Engineer: The target is a LysM domain-containing protein from Ophiocordyceps australis, possibly just one domain of it: MRVISFLLGVAALGSAAPSAPKPLATLYTVRNYDGDAFPMYESGKCVDLPTLFSHNIESINLAKGVKCRLYYVPKCVPVDYYNEFTKNETFIDNPVWEAARCYSS

The starting antibody Fv, numbered sequentially along each chain, is: VH: EVKLVESGGGLVQPGGSRKLSCAASGFTVSDYIMAWVRQAPGKGPEWVAFIFPNAKNIYYADTVTGRFTISRENAKNTLYLEMSSLRSEDTAMYYCARSDKKSNKSSIFAYWGQGTSVTVSS VL: DVVMTQTPLSLPVSLGDQASISCRSSQSLVDDEGETYLHWYLQKPGQSPKLLIYKASNRYSGVPDRFSGSGSGTDFTLKISRVEAEDLGVYFCSQSYRFPGTFGGGTKLEIK

Computed backbone of the complex, before any changes:
């Protein structure tokens, strides 16, 4: 049986991002990687965007070889209906997304 | 009370045009994903077009792309479907539908109008 | 596109009977977290479809508890424990897992 008591000893949220590993990507609320930052760490994992980031992603910074899919509806469904980003984006003028999934390569 | 009322259907010749309207009350159309869905006689429904709260995000079924245009008029709380180059296979009951939850929070369509019939004669 | 196949096409019943309607999808409708994106609608005569069950087993608001949905993966069932006159009509399954969403061809529930 796997025990996760290691995480229970920390007051961090269930989505507590480990600061040691470099994120696959970071989603920003302001152009040119400014404003609030939402780091993406786990390859292939669907993450629903918190309220601050919902419809509010204006720039995206990707690690080398990473792609991110931004979905219009929570839970990354339909699984094949998204905008895909394979390059850094310094400005997105019409953000519309509710969830994200990034992939390392 | 959520209410959707379609109008503008009728008989039309092949190659003709038609503009359908969906008057909405009890909610603001720009707050929801709105859709047109059609149902040919004796068949299951088929999604035709979606428009998201951000009106720049629009989808069309392959069978209607380039011929149909979905739009809305926020001041009138009304959704539209402009249809052109109509074919006999476009004959159907056309329904307006609203997603279950505000914004982009759901793609489940729980609210449907009563429909307006479009018949494209031979 | 995901093909949704319903059986039977017609289901004659007597009032008070149990009814069972099947839906099969050409692909799995289950995500990595175990959520199922299969929904059921009822279209009564002369009416538009009404949502009954969402995500395989959840009754929509106002739907009587004699309706229940089950299944996972590609095989799904809608059951009506005791059929009433208001339950008559055509039942459609639909999927929202892959774009575009698609519907089954329908199952007509009718008095024998």
């Amino acid at each position: 049986m796997r025990v996760i008591s290691f995480l229970l000893g920390v007051a961090a949220l269930g989505s507590a991002a480990p600061s040691a590993p470099k994120p696959l990507a970071t989603l920003y609320t302001v152009r040119n990687y400014d404003g609030d930052a939402f780091p993406m760490y786990e390859s292939g994992k669907c993450v629903d965007l918190p309220t601050l980031f919902s419809h509010n992603i204006e720039s995206i910074n990707l690690a080398k070889g990473v792609k991110c899919r931004l979905y219009y509806v929570p839970k990354c469904v339909p699984v094949d209906y998204y905008n895909e980003f394979t390059k850094n984006e310094t400005f997105i003028d019409n953000p519309v997304w509710e969830a994200a999934r990034c992939y390392s390569s | 009370e959520v209410k959707l009322v379609e109008s503008g259907g009728g008989l039309v010749q092949p190659g003709g045009s038609r503009k359908l309207s969906c008057a909405a009350s009890g909610f603001t159309v720009s707050d929801y994903i709105m859709a047109w869905v059609r149902q040919a006689p004796g068949k299951g429904p088929e999604w035709v077009a979606f428009i998201f709260p951000n009106a720049k995000n629009i989808y069309y079924a392959d069978t209607v792309t380039g011929r149909f245009t979905i739009s809305r008029e926020n001041a009138k709380n009304t959704l539209y479907l402009e249809m052109s180059s109509l074919r006999s296979e476009d004959t159907a009951m056309y329904y307006c539908a609203r997603s279950d939850k505000k914004s982009n929070k759901s793609s489940i369509f729980a609210y449907w109008g009563q429909g307006t019939s479009v018949t494209v004669s031979s | 596109d995901v093909v949704m196949t319903q059986t039977p096409l017609s289901l004659p019943v007597s009032l008070g009977d149990q009814a069972s309607i099947s839906c099969r999808s050409s692909q799995s409708l289950v995500d990595d977290e175990g959520e199922t994106y299969l929904h059921w609608y009822l279209q009564k005569p002369g009416q538009s479809p009404k949502l009954l069950i969402y995500k395989a087993s959840n009754r929509y608001s106002g739907v009587p508890d004699r309706f229940s949905g089950s299944g996972s993966g590609t095989d799904f069932t809608l059951k009506i424990s005791r059929v009433e006159a208001e339950d008559l009509g055509v039942y459609f399954c639909s999927q929202s897992y892959r774009f575009p969403g698609t519907f089954g061809g329908g199952t007509k529930l009718e008095i024998k």

Analyst: Every structure and binding verdict here comes from computation rather than experiment.

Engineer: The first step combines VH Ser103 to Asn, VH Ser107 to Met, VL Tyr97 to Met and VL Phe99 to Leu. What happens?

Analyst: Together they are expected to help, and become the running best. In CDR-H3, VH Met107 keeps serine's contact with target Val73 and also reaches Pro78, while VH 103 stays peripheral. In CDR-L3, VL Met97 still lies against target Val77 and Val79, and VL Leu99 against Pro78 and Tyr81. Their backbone hydrogen bonds, to target Val79 and Asp80 respectively, survive, though VH Asn54 loses one to target Asn94. Aliphatic side chains plausibly suit this nonpolar surface, but no single mutation can take the credit.

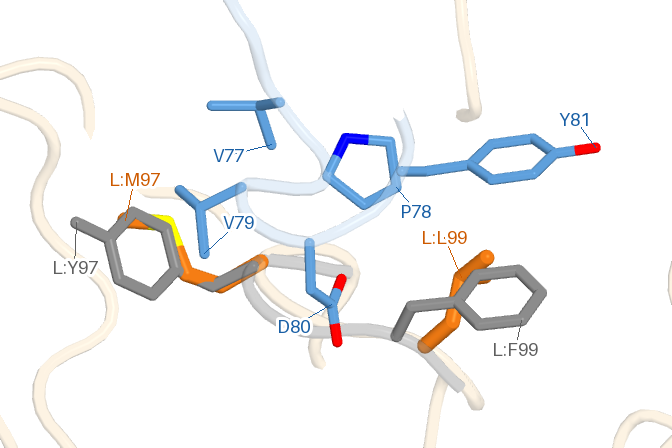
VL Tyr97 to Met and VL Phe99 to Leu beside target Val77, Pro78, Val79, Asp80 and Tyr81, with old side chains gray, new ones orange and target residues blue. Here and below, any dashes link polar atoms that lie close in one sampled model; the description keeps to bonds found in a majority of the models.

Engineer: On that background, what about VH Phe52 to Leu?

Analyst: This is predicted to be advantageous, so it joins the running best. The CDR-H2 phenylalanine touched target Tyr72, Val73 and Tyr81, and leucine keeps only the tyrosines. However, VH Phe50 now meets target Tyr81, and VL Arg98 forms a salt bridge with target Asp80. The smaller side chain may let its neighbors settle closer.

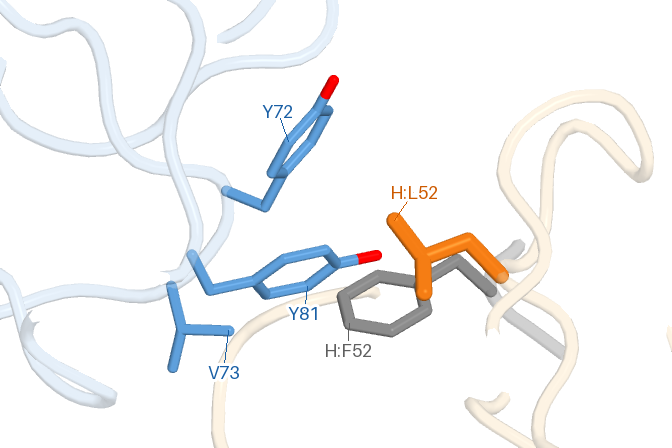
VH Phe52 to Leu with target Tyr72, Val73 and Tyr81.

Engineer: And VH Asn57 to Asp, in the same loop?

Analyst: That is expected to hurt badly. Asparagine rests on target Tyr72 and hydrogen-bonds to it. Aspartate touches Tyr72 and Val96 but lacks the bond, and VH Asn104 loses its hydrogen bonds to the backbone of those same target residues. The shapes are alike, so the added charge or missing amide donor is the likely cause.

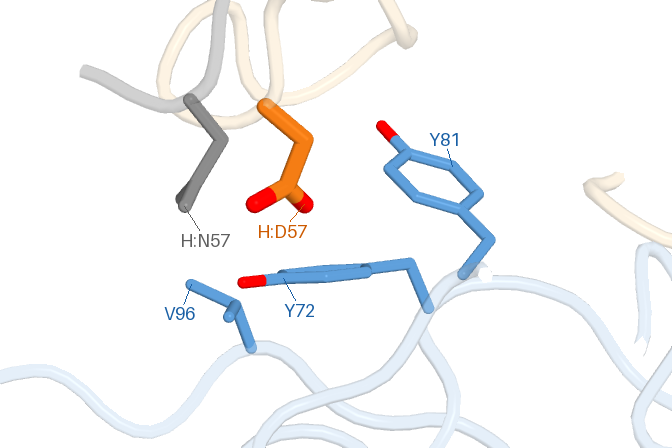
VH Asn57 to Asp with target Tyr72, Tyr81 and Val96.

Engineer: Suppose VH Asn57 to Asp comes with VH Phe50 to Val, VL Tyr37 to Phe and VL Leu99 to Phe.

Analyst: The set is predicted to be severely damaging, and no reliable binding arrangement emerges. In the running best, VH Phe50 and VL Leu99 both touch target Tyr81, and VL Tyr37 touches target Val77. The aspartate was harmful alone and may be enough to explain this, leaving the others unjudged.

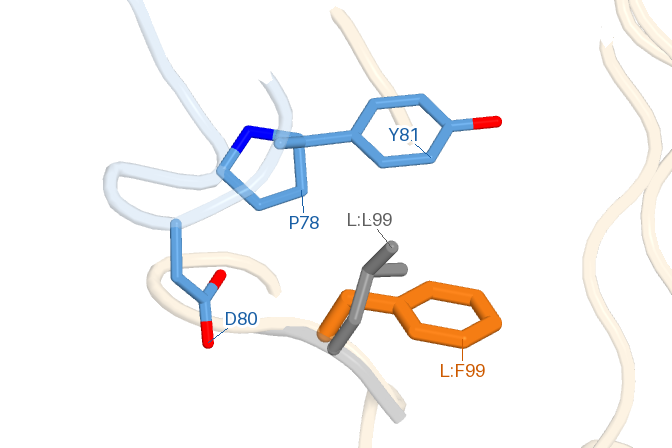
VL Leu99 to Phe with target Pro78, Asp80 and Tyr81.

Engineer: What about VL Asp31 to Asn, VL Glu33 to Phe, VL Tyr37 to Phe and VL Leu99 to Phe?

Analyst: They are expected to hurt greatly, and the model cannot place the antibody with confidence. In CDR-L1, VL Asp31 only grazed target Lys75 and Val77, but VL Glu33 formed a salt bridge with Lys75, which phenylalanine cannot do. Removing negative charge near that lysine could matter, though the mutations aren't separated.

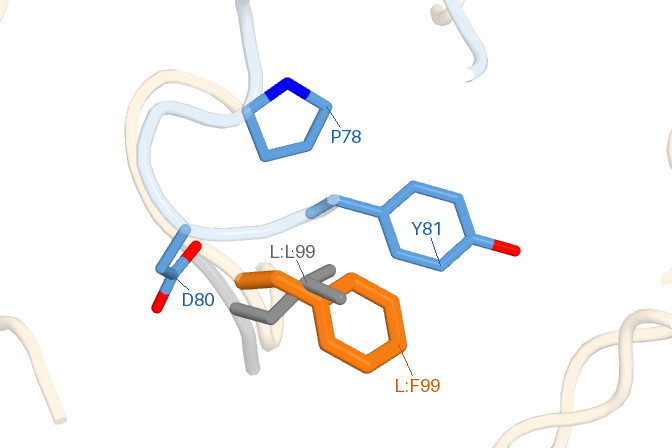
VL Leu99 to Phe, overlaid on the earlier design's pose, with target Pro78, Asp80 and Tyr81.

Engineer: Next come VH Asp31 to Ser, VH Met107 to Ser, VL Met97 to Tyr and VL Arg98 to Gln.

Analyst: The prediction is heavy damage. The antibody shifts, VH Ser107 has no steady contact where methionine met target Val73, and VL Gln98 gives up arginine's packing on target Val79 and Asp80 along with the salt bridge. VL Tyr97 keeps methionine's contacts, and VH 31 makes no lasting contact either way. The losses at VH 107 and VL 98 are the natural suspects.

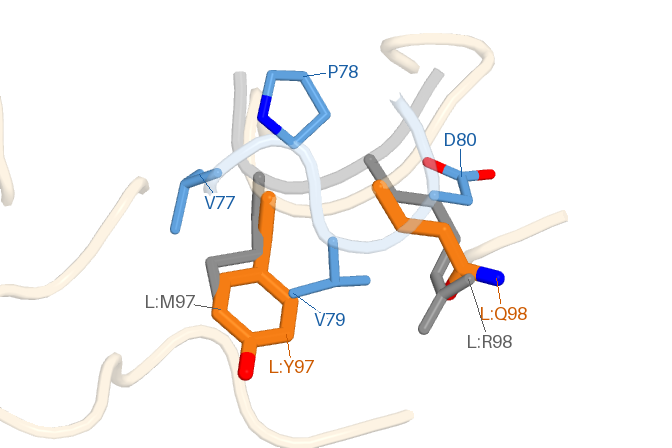
VL Met97 to Tyr and VL Arg98 to Gln with target Val77, Pro78, Val79 and Asp80.

Engineer: How does VH Asn57 to Gly fare?

Analyst: It is expected to hurt a great deal. With no side chain, it leaves target Tyr72 and merely brushes Tyr81. VH Ile58 gains a backbone hydrogen bond to target Tyr81, but VH Asn104 loses its bond to target Val96, and VH Lys105 its salt bridge with target Glu98. As with aspartate, the disturbance reaches CDR-H3, suggesting that asparagine helps position both loops.

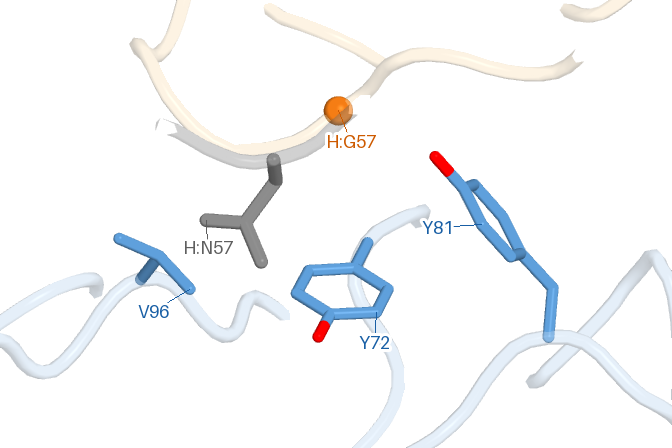
VH Asn57 to Gly with target Tyr72, Tyr81 and Val96.

Engineer: Take VH Phe50 to Ile, VH Lys56 to Met, VH Asn57 to Leu and VL Ser96 to Gly together.

Analyst: That combination is predicted to be very damaging, with no dependable pose. VH Lys56 and VL Ser96 were only at the fringes, near target Asn94 and Val77 respectively. Leucine cannot make the side-chain hydrogen bond to target Tyr72, and isoleucine removes the ring that met target Tyr81. Either could contribute.

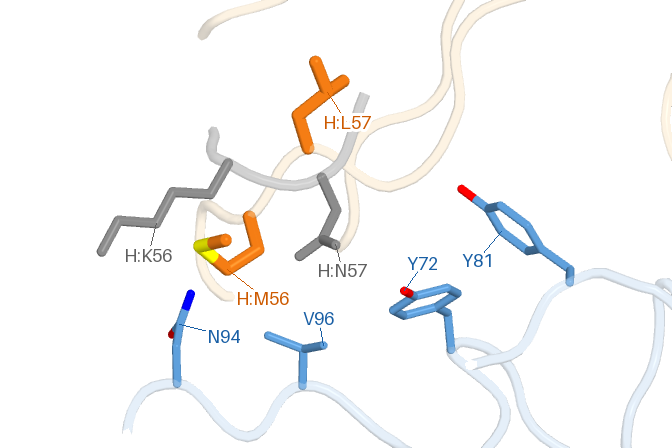
VH Asn57 to Leu and VH Lys56 to Met with target Tyr72, Tyr81, Asn94 and Val96.

Engineer: And VH Leu52 to Phe, VH Met107 to Ser, VL Arg98 to Lys and VL Leu99 to Phe?

Analyst: These are expected to hurt sharply, and again the placement is uncertain. All but the lysine restore starting residues, undoing changes from the favorable steps. The lysine replaces the arginine paired with target Asp80, but its share of the loss can't be read from this step.

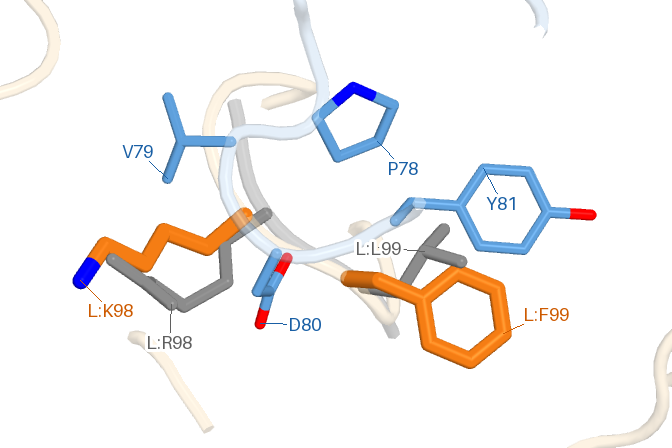
VL Leu99 to Phe and VL Arg98 to Lys with target Pro78, Val79, Asp80 and Tyr81.

Engineer: What does VH Asn57 to Val do alone?

Analyst: It is predicted to be highly damaging, leaving no trustworthy pose. Valine is branched, nonpolar and unable to hydrogen-bond to target Tyr72 through its side chain. With aspartate and glycine also faring poorly, I infer that this spot needs the neutral amide.

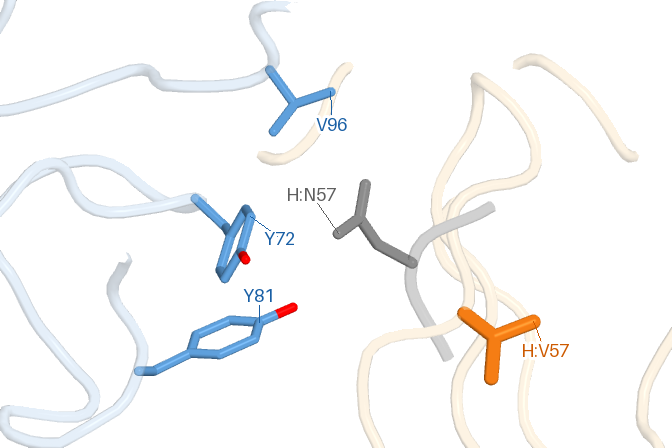
VH Asn57 to Val with target Tyr72, Tyr81 and Val96.

Engineer: Consider VH Lys56 to Arg, VH Lys105 to Leu, VL Asp31 to Tyr and VL Glu33 to Trp.

Analyst: Overall they are expected to hurt substantially. There are new contacts: VH Arg56 hydrogen-bonds to target Asn94, VL Trp33 touches target Lys45, and VL Tyr31 lies against target Cys76, Val77 and Val79, hydrogen-bonding to Arg101 and the backbone of Lys75 and Cys76. But the salt bridges from VH 105 to target Glu98 and VL 33 to target Lys75 vanish, as do the hydrogen bonds of VH Asn57 and Asn104. The additions apparently cannot replace that polar network.

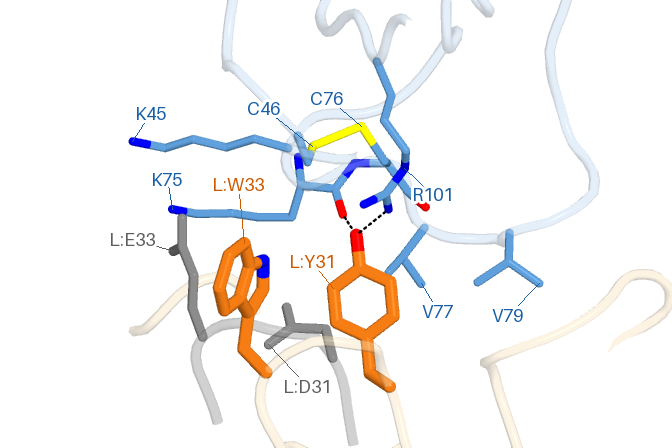
VL Asp31 to Tyr and VL Glu33 to Trp with target Lys45, Cys46, Lys75, Cys76, Val77, Val79 and Arg101.

Engineer: How about VL Tyr37 to Lys?

Analyst: The model predicts serious damage. Lysine still touches target Val77, but VH Asn57 loses its hydrogen bond to target Tyr72. A positive charge may sit poorly by a valine and near target Lys75, although the contacts don't directly explain the change in VH.

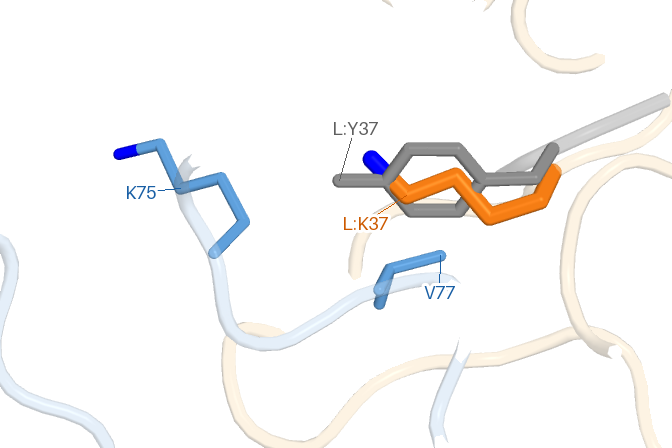
VL Tyr37 to Lys with target Lys75 and Val77.

Engineer: And VL Arg98 to Lys by itself?

Analyst: Even this conservative mutation is expected to hurt badly. Lysine stays against target Val79 and Asp80 but forms no salt bridge, and the hydrogen bonds of VH Asn57 and Asn104 disappear. Charge alone seems insufficient, so arginine's reach and broad guanidinium group may matter.

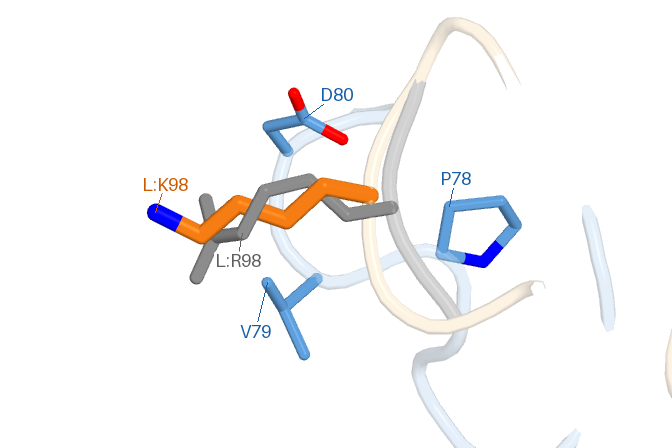
VL Arg98 to Lys with target Pro78, Val79 and Asp80.

Engineer: What about VL Arg98 to His?

Analyst: Histidine is predicted to be severely damaging, and no convincing complex forms. Being shorter and mostly neutral, it probably cannot reproduce arginine's fit across target Val79 and Asp80.

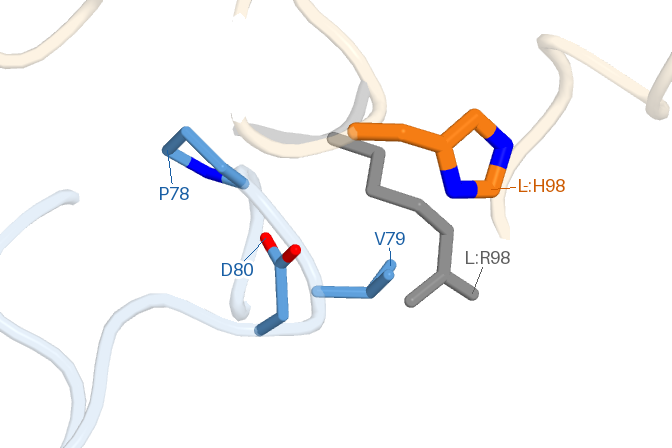
VL Arg98 to His, overlaid on the earlier design's pose, with target Pro78, Val79 and Asp80.

Engineer: Next door, what happens with VL Leu99 to Ile?

Analyst: It is predicted to be tolerated, with essentially no change, so the running best keeps leucine. Isoleucine preserves the packing on target Pro78 and Tyr81 and the backbone hydrogen bond to Asp80. VL Arg98 loses its salt bridge at no evident cost, which suggests that arginine's value goes beyond that bond.

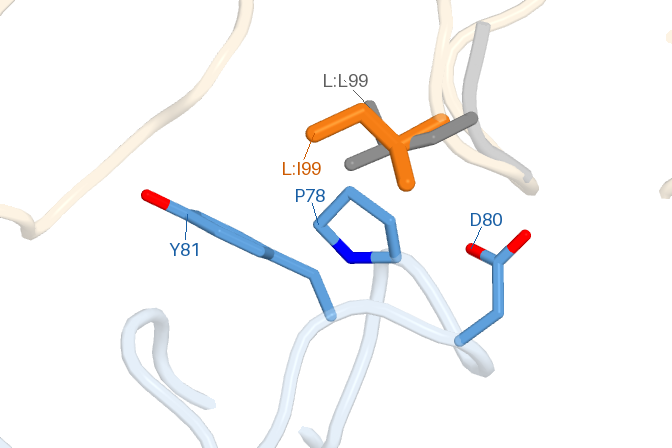
VL Leu99 to Ile with target Pro78, Asp80 and Tyr81.

Engineer: And VL Tyr37 to Pro?

Analyst: That is expected to hurt, though less than lysine does. Proline still touches target Val77, but VL Met97 loses contact with that valine and VL Arg98 loses its salt bridge. Since both replacements reach Val77, tyrosine's ring may also support the surrounding interface.

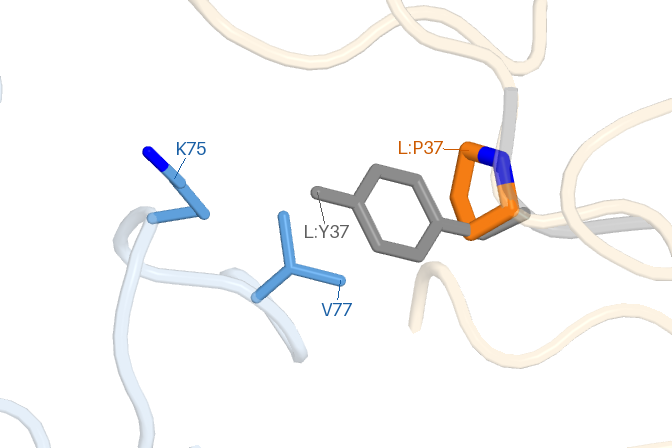
VL Tyr37 to Pro with target Lys75 and Val77.

Engineer: Which design comes out best overall?

Analyst: It carries VH Phe52 to Leu, VH Ser103 to Asn, VH Ser107 to Met, VL Tyr97 to Met and VL Phe99 to Leu. It is predicted to bind far better than the start, with moderate confidence in the modelled interface. Its sequence is: VH: EVKLVESGGGLVQPGGSRKLSCAASGFTVSDYIMAWVRQAPGKGPEWVAFILPNAKNIYYADTVTGRFTISRENAKNTLYLEMSSLRSEDTAMYYCARSDKKNNKSMIFAYWGQGTSVTVSS VL: DVVMTQTPLSLPVSLGDQASISCRSSQSLVDDEGETYLHWYLQKPGQSPKLLIYKASNRYSGVPDRFSGSGSGTDFTLKISRVEAEDLGVYFCSQSMRLPGTFGGGTKLEIK

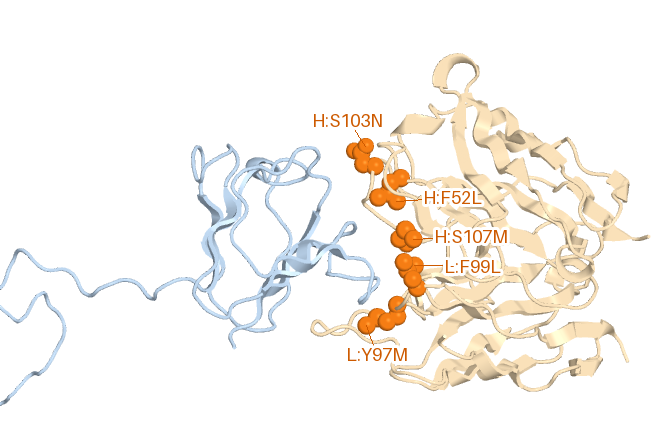
The whole final complex, with the target pale blue, the binder pale orange and side chains that differ from the start as orange spheres.

Engineer: So what does this target want from a binder?

Analyst: The predictions favor nonpolar packing along the target loop from Tyr72 to Tyr81, held by specific polar groups. That means leucine at VH 52 against target Tyr72 and Tyr81, tyrosine at VL 37 against target Val77, and leucine or isoleucine at VL 99 against target Pro78 and Tyr81. VH Phe50, VH Met107 and VL Met97 add packing, though none is tested alone.

The clearest polar preferences are asparagine at VH 57 for target Tyr72 and arginine at VL 98 for target Val79 and Asp80. VH Asn104 bonds to the target backbone at Tyr72 and Val96, and loses one or both bonds in several poorer variants. The best model also pairs VH Lys105 with target Glu98, VL Glu33 with target Lys75 and VL Asp32 with target Arg101.

The predictions argue against replacing VH Asn57 or VL Arg98, even with close relatives, against lysine or proline at VL 37, and against trading the charge pairs for extra hydrophobic contact.